The target is a single-stranded DNA-binding protein from Alphaproteobacteria, one of a family that coats and protects exposed DNA strands. The site lies on a set of its β-strands, bordered by a helix and the C-terminal loop.

Target sequence: MRNIAEFTLIGRVGTIKQVGKTVRVTVCANYPFKDKGGEWKDDQHWNEVTIFTKSIQDYVNEHVSKGDLVHVRGRVRQNSYERDGQRIYTVDLIGLEFGKLAQAAERPAT

Starting minibinder, 67 residues: GYVYYVHVYDKDGRELTIRIDSSDPNLSDEELALLAVRYLRRNKLIGPGRFKSIQDVRMEFERRRLR

Here is the predicted structure of the unmutated complex.
């Protein structure tokens, strides 16, 4: 029996960048809602996924681009660092499954 | 209501189509993908089944209105 601290994201890729030995991928999960006037609005939730696993890094670098719809699962953990004498706490989303579901929609007239 | 289709493809290009009926005219690709992934996992199609991992899954979305 193992303990569990997991996350799942389905969303659109923003940026992909190398940071040290990791690949960092931002993913937007959009939560549309209807406002008081009956108009649909977006509530965009951006999260950064950190990828340590080399094979997943290679997959992302080879197959994944900005705007792609992706499915990510992995482990959630708190991390911290010191800045200006203060302990700053962050939440890491460590990608352990990363799959491209759909390519970015083609933009008309550009 | 509205009918949505999620066309799911494996690495060989074989298609599985999932029909989603909804009163909501504005289901996003993200919502359709969530429903489709849930369908695939509930029916054991990812892992032991047709798709070895999520990396083997590709989706296209089709939207229609019922009148």
């Amino acid at each position: 029996m193992r303990n569990i601290a997991e996350f799942t994201l389905i969303g659109r890729v923003g940026t992909i960048k190398q940071v040290g030995k990791t690949v960092r991928v931002t993913v937007c999960a959009n939560y549309p809602f209807k406002d008081k006037g009956g108009e649909w609005k977006d509530d965009q939730h951006w999260n950064e996924v950190t990828i340590f696993t080399k094979s997943i890094q290679d997959y992302v670098n080879e197959h994944v681009s900005k705007g792609d719809l992706v499915h990510v699962r992995g482990r959630v953990r708190q991390n911290s660092y010191e800045r200006d004498g203060q302990r700053i706490y962050t939440v890491d989303l460590i990608g352990l499954e990363f799959g491209k579901l759909a390519q970015a929609a083609e933009r008309p007239a550009t | 209501g509205y009918v949505y289709y999620v066309h799911v493809y494996d690495k060989d290009g074989r298609e599985l189509t999932i029909r989603i009926d909804s009163s909501d005219p504005n289901l996003s690709d993200e919502e359709l993908a969530l429903l489709a992934v849930r369908y695939l996992r509930r029916n054991k199609l990812i892992g032991p089944g047709r798709f070895k991992s999520i990396q083997d899954v590709r989706m296209e979305f089709e939207r229609r209105r019922l009148r």

At the outset, the binder's first helix places Asp29 and Glu30 in salt bridges with target Arg12, rests Leu34 and Val37 on target Ile10 and His71, and pairs Arg41 with target Glu97. A binder loop carrying Ile54, Gln55 and Val57 adds further contacts and leads into the third strand, which meets target Leu101. All structures and effects on binding described here are computed estimates, presumably reasonable but not measured.

The first variant changes binder glutamine 55 to phenylalanine, and the prediction flags a possible gain in affinity. Gln55 lies against target Tyr59 and hydrogen-bonds to the backbone of Phe98, whereas the ring settles on target His71, Val72, Arg73 and Glu97. Covering this strand surface with a broad nonpolar face seems to outweigh the loss of the binder's Arg41 salt bridge and some loop packing on target Leu101. The substitution is carried forward.

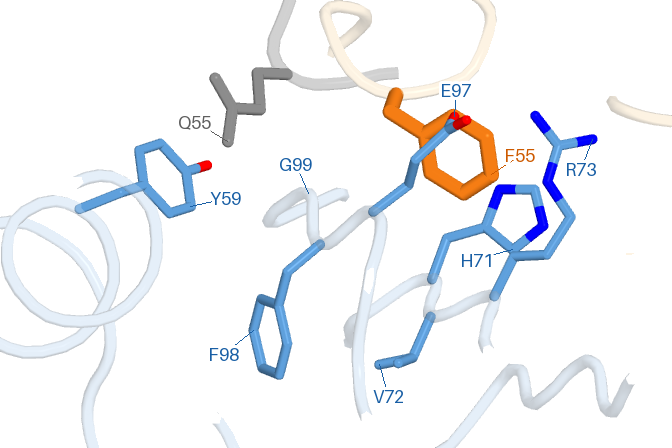
Glutamine 55 to phenylalanine, with the old side chain in gray, the new in orange, and target residues including Tyr59, His71, Arg73 and Glu97 in blue. Here and below, any dashes link polar atoms that lie close in one sampled model; the discussion ignores those that don't recur across predictions.

With methionine 59 to tryptophan, predicted binding falls far behind that of the best design so far. Met59 holds target Leu101 through both side-chain packing and a hydrogen bond between backbones. The variant cannot be placed reliably, perhaps because a rigid indole does not fit where the flexible methionine does.

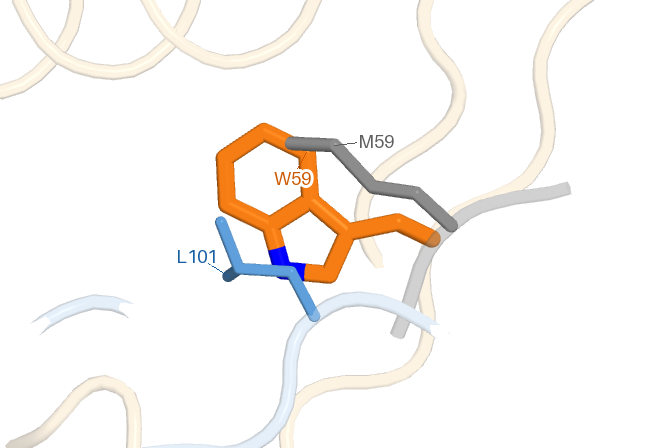
Methionine 59 to tryptophan, beside target Leu101.

The combination of aspartate 29 to isoleucine, isoleucine 54 to glutamate and glutamate 60 to arginine has a favorable computed effect on binding. Position 29 exchanges its salt bridge with target Arg12 for packing on Arg107 and Pro108, position 54 stays on target His71, and the previously unengaged position 60 pairs with target Glu106. Binder Phe61 also leaves target Leu69 for Glu106 and Pro108. Engaging the target's C-terminal loop plausibly explains the gain, although no single substitution can be credited. All three are kept.

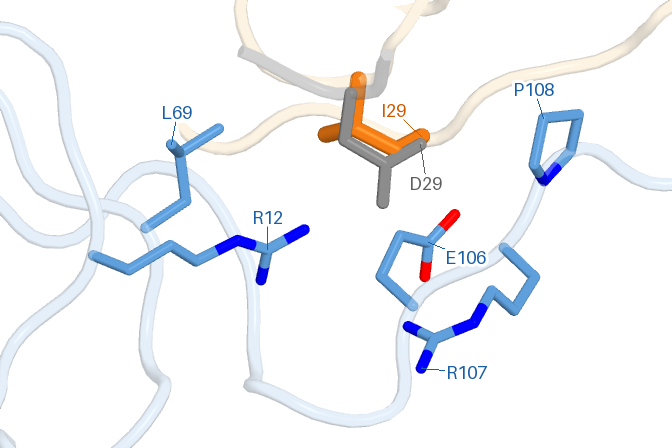
Aspartate 29 to isoleucine, with target Arg12, Leu69, Glu106, Arg107 and Pro108.

Returning isoleucine 29 to aspartate, glutamate 54 to isoleucine and phenylalanine 55 to glutamine appears strongly detrimental to predicted binding. The binder shifts, and these residues recover their original contacts. Binder Arg60, although still present, loses its salt bridge with target Glu106, which suggests that the arginine alone cannot secure that pairing. The reversions are discarded.

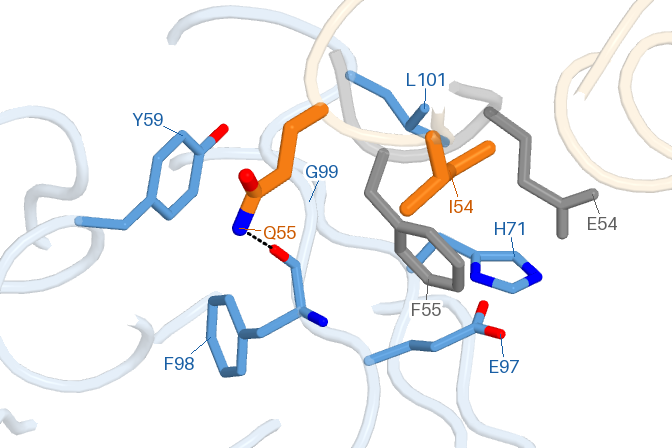
Phenylalanine 55 to glutamine and glutamate 54 to isoleucine near target Tyr59, His71 and Leu101, with the old binder laid onto the new pose.

Changing phenylalanine 55 to histidine signals a large loss of predicted affinity. The phenyl ring's seat on the target strands gives way to no dependable arrangement of the complex. Histidine is also aromatic, but it is smaller and more polar, so a ring as such seems insufficient.

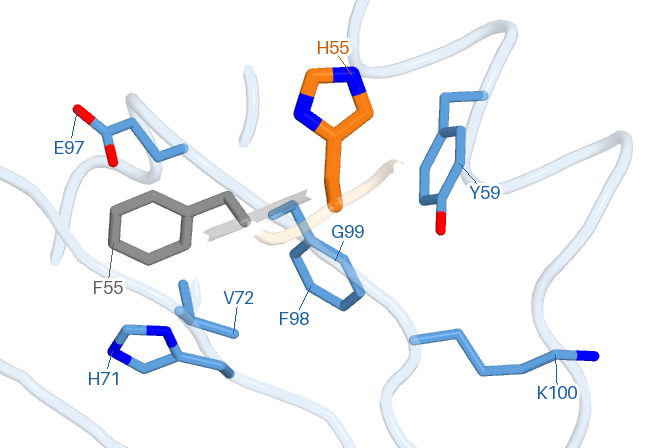
Phenylalanine 55 to histidine, among target Tyr59, His71, Val72 and Glu97.

Modelled binding by the glutamate 62 to proline variant trails that of the best design so far by a wide margin. Glu62 rests on target Ala109, while the variant's placement is uncertain. Proline restricts the backbone and lacks an amide hydrogen, so it may distort the strand just where neighboring Phe61 bonds to the target backbone.

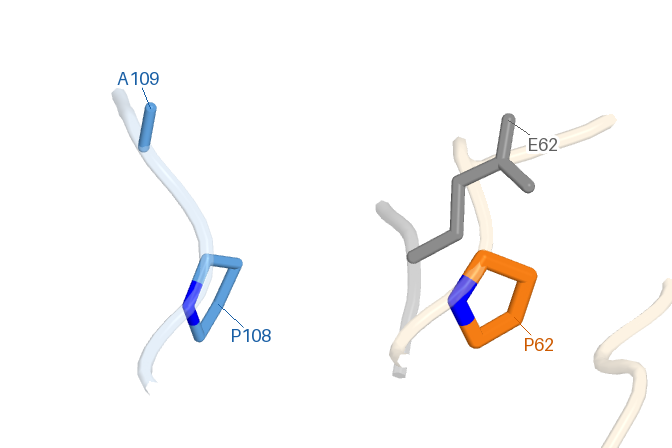
Glutamate 62 to proline, beside target Pro108 and Ala109.

For valine 57 to phenylalanine, the computed effect on binding is strongly unfavorable. Val57 only grazes target Lys100 and Leu101. The ring does reach Leu101, but binder Met59 loses its packing there, and binder Leu34 and Val37 part from target Ile10 and His71. The added bulk probably props the interface open.

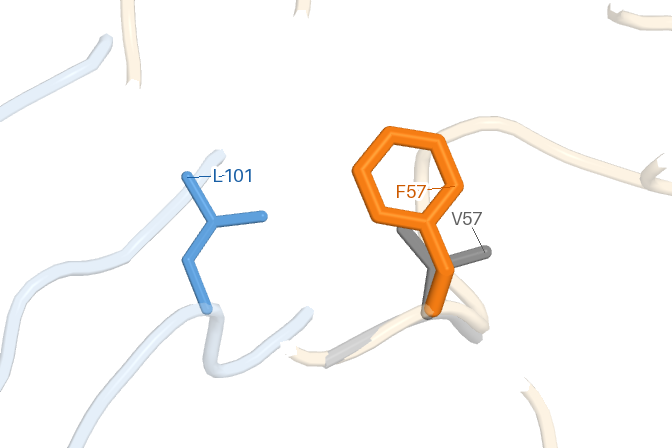
Valine 57 to phenylalanine, beside target Leu101.

Phenylalanine 55 to arginine appears highly detrimental to modelled binding. The arginine leaves the patch around target His71 for Tyr59. Binder Arg41 now lies close to target Arg73, and binder Glu54 to target Glu97, while the packing on target Ile10 by Leu34 and a hydrogen bond to target Glu106 disappear. Both the vacated patch and the like-charge pairs may contribute.

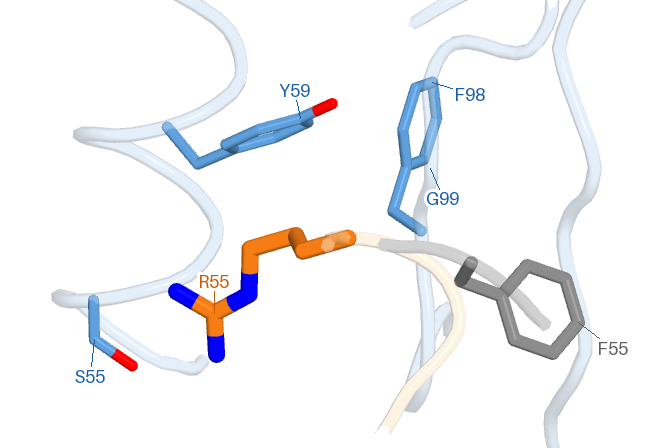
Phenylalanine 55 to arginine near target Ser55, Tyr59, Phe98 and Gly99, with the old binder laid onto the new pose.

For isoleucine 29 to phenylalanine, the prediction points to a possible loss of affinity. Ile29 sits against target Arg107 and Pro108, but the ring merely brushes Arg12 and Leu69. Binder Arg60 and Phe61 also release target Glu106, although binder Arg58 regains a hydrogen bond to target Lys100. Holding the C-terminal loop thus seems to depend on shape as well as hydrophobicity.

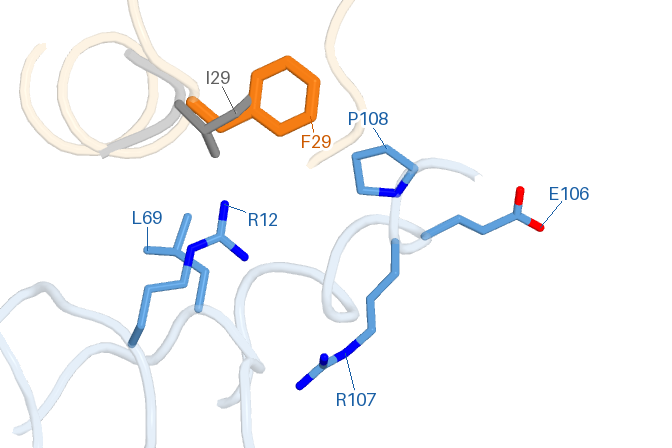
Isoleucine 29 to phenylalanine, with target Arg12, Leu69, Glu106, Arg107 and Pro108.

The phenylalanine 55 to methionine variant is expected to bind far less well than the best design so far. Methionine still touches target His71, Arg73 and Glu97 but misses Val72, and binder Leu34 loses contact with target Ile10. These modest changes do not fully explain so large a drop, though a flexible chain may cover the patch less well than a flat ring.

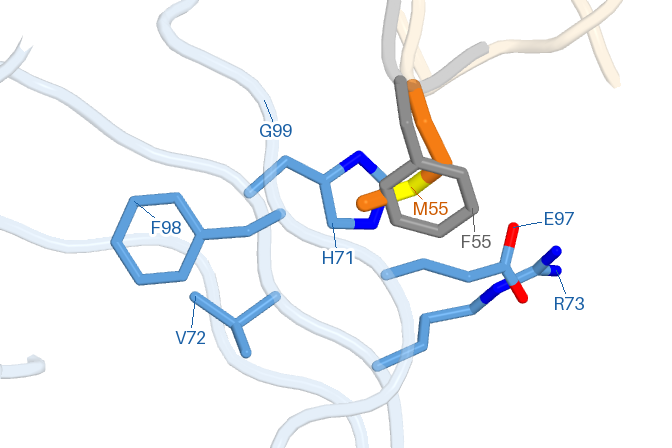
Phenylalanine 55 to methionine, among target His71, Val72, Arg73 and Glu97.

The predicted effect of phenylalanine 61 to glutamate on binding is very unfavorable. Phe61 lies against target Glu106 and Pro108, and its backbone hydrogen-bonds to Glu106 and Ala109. No convincing complex emerges for the variant, presumably because it removes the ring's packing and brings a negative charge toward target Glu106.

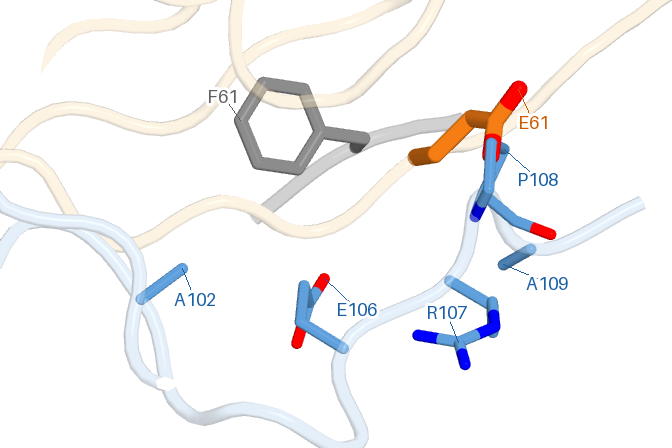
Phenylalanine 61 to glutamate near target Glu106, Pro108 and Ala109, with the variant laid onto the earlier design's pose.

Together, valine 37 to isoleucine, phenylalanine 55 to arginine and valine 57 to isoleucine appear severely detrimental to predicted binding. Val37 ordinarily fits against target Ile10 and His71, but this variant's position is too uncertain for new contacts to be assigned. Arg55 is damaging by itself and could account for the result, so little can be concluded about either isoleucine.

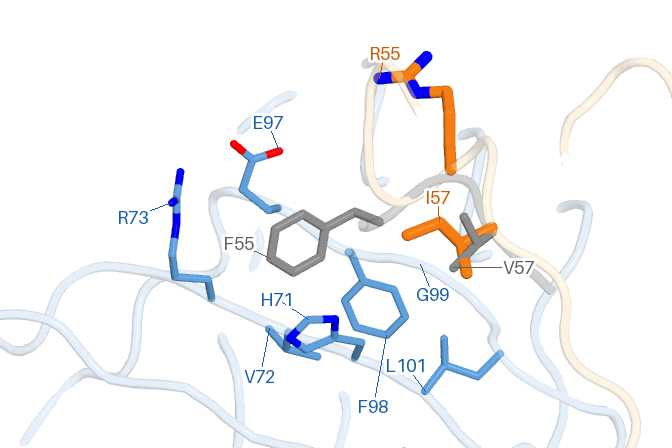
Phenylalanine 55 to arginine and valine 57 to isoleucine near target His71, Arg73, Glu97 and Leu101, with the variant laid onto the earlier design's pose.

Taken alone, valine 57 to isoleucine registers as possibly neutral for predicted affinity. The extra carbon turns a glancing contact with target Leu101 into packing, with no changes elsewhere. The position seems to have room for a small enlargement without profiting from it, and Val57 stays.

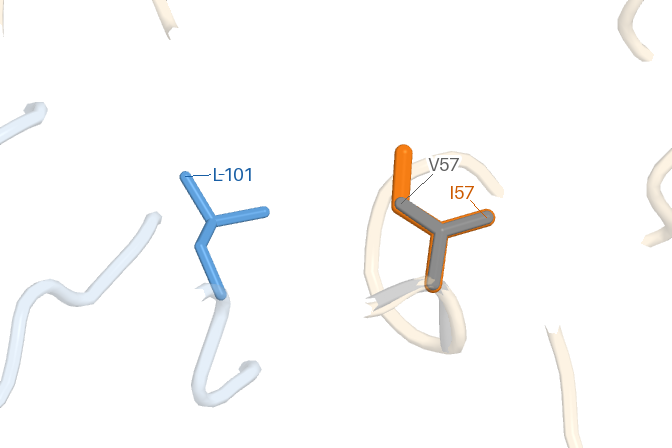
Valine 57 to isoleucine, beside target Leu101.

Predicted binding by the leucine 34 to valine variant surpasses that of the best design so far. Both side chains reach from the first helix to target Ile10, so the contacts do not explain the gain. The shorter one may simply let the helix sit more comfortably on the target. Val34 is adopted.

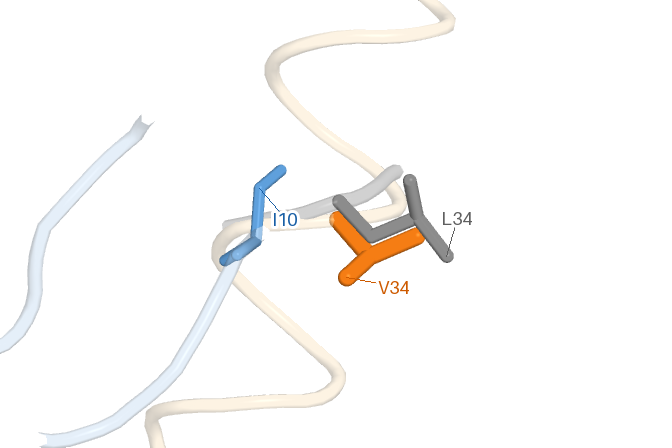
Leucine 34 to valine, beside target Ile10.

Combining phenylalanine 61 to tyrosine, arginine 63 to methionine and arginine 64 to valine has a strongly unfavorable computed effect on binding. Beforehand, Phe61 and Arg63 both pair backbone to backbone with target Ala109, while Arg64 has no lasting partner. The variant finds no well-defined position on the target. A disturbed strand pairing is plausible, but the responsible substitution cannot be singled out, and none is kept.

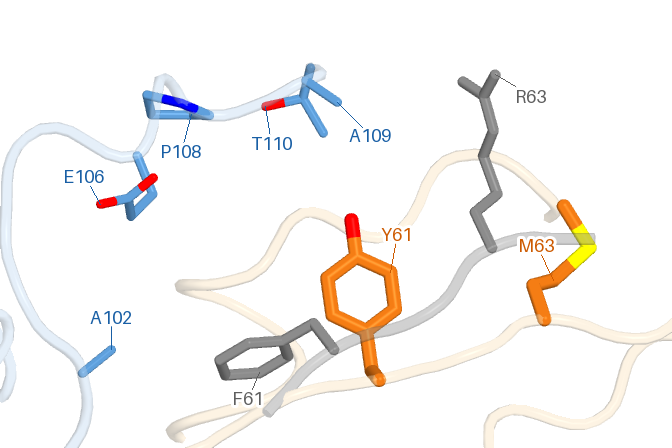
Phenylalanine 61 to tyrosine and arginine 63 to methionine, with target Glu106, Pro108, Ala109 and Thr110.

Glutamate 54 to histidine appears very harmful to modelled binding. Glu54 leans on target His71, whereas the histidine makes no consistent contact. Binder Ile29 gains a contact with target Glu106, but binder Phe61 loses its hydrogen bond to that residue. The imidazole may fit against His71 less readily than either glutamate or isoleucine, and Glu54 is retained.

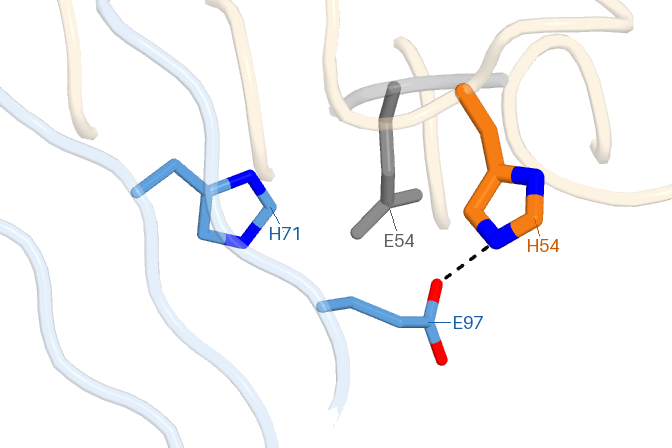
Glutamate 54 to histidine, with target His71 and Glu97.

The best design overall carries aspartate 29 to isoleucine, leucine 34 to valine, isoleucine 54 to glutamate, glutamine 55 to phenylalanine and glutamate 60 to arginine. It is predicted to bind far better than the starting design, and its interface is modelled with confidence.

Final sequence: GYVYYVHVYDKDGRELTIRIDSSDPNLSIEELAVLAVRYLRRNKLIGPGRFKSEFDVRMRFERRRLR

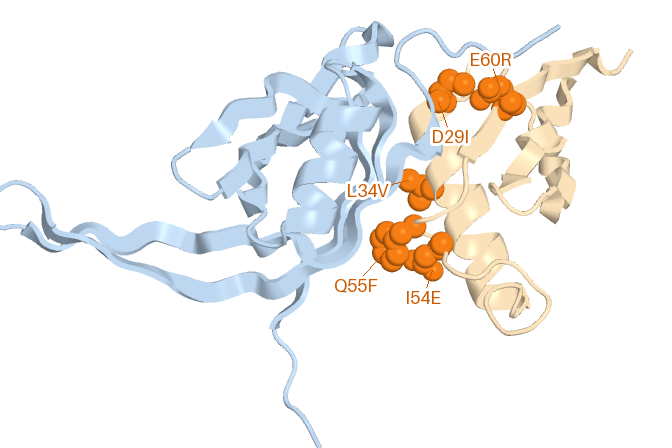
The final complex, with the target in pale blue, the binder in pale orange, and side chains that differ from the start as orange spheres.

The predictions favor a binder that covers the target's strands and also holds its C-terminal loop. On the strands, the clearest preference is for phenylalanine at binder position 55, lying across target His71, Val72, Arg73 and Glu97; histidine, arginine and methionine all fall far short. Around it, the favored design sets compact valines at 34 and 37 on target Ile10, Glu54 on target His71 and Met59 along target Leu101, while the unvaried Glu30 pairs with target Arg12. At the C-terminal loop, it uses the branched Ile29 against target Arg107 and Pro108, the positive Arg60 opposite target Glu106, and the Phe61 ring on target Glu106 and Pro108, with binder residues 61 to 63 running alongside target Ala109.

The predictions disfavor bulky aromatic residues at binder positions 29, 57 and 59, histidine at 54, a negative charge at 61 and proline at 62. More generally, they favor side chains that fit their own patch while leaving the rest of the interface in place, since a new local contact can cost more elsewhere than it brings.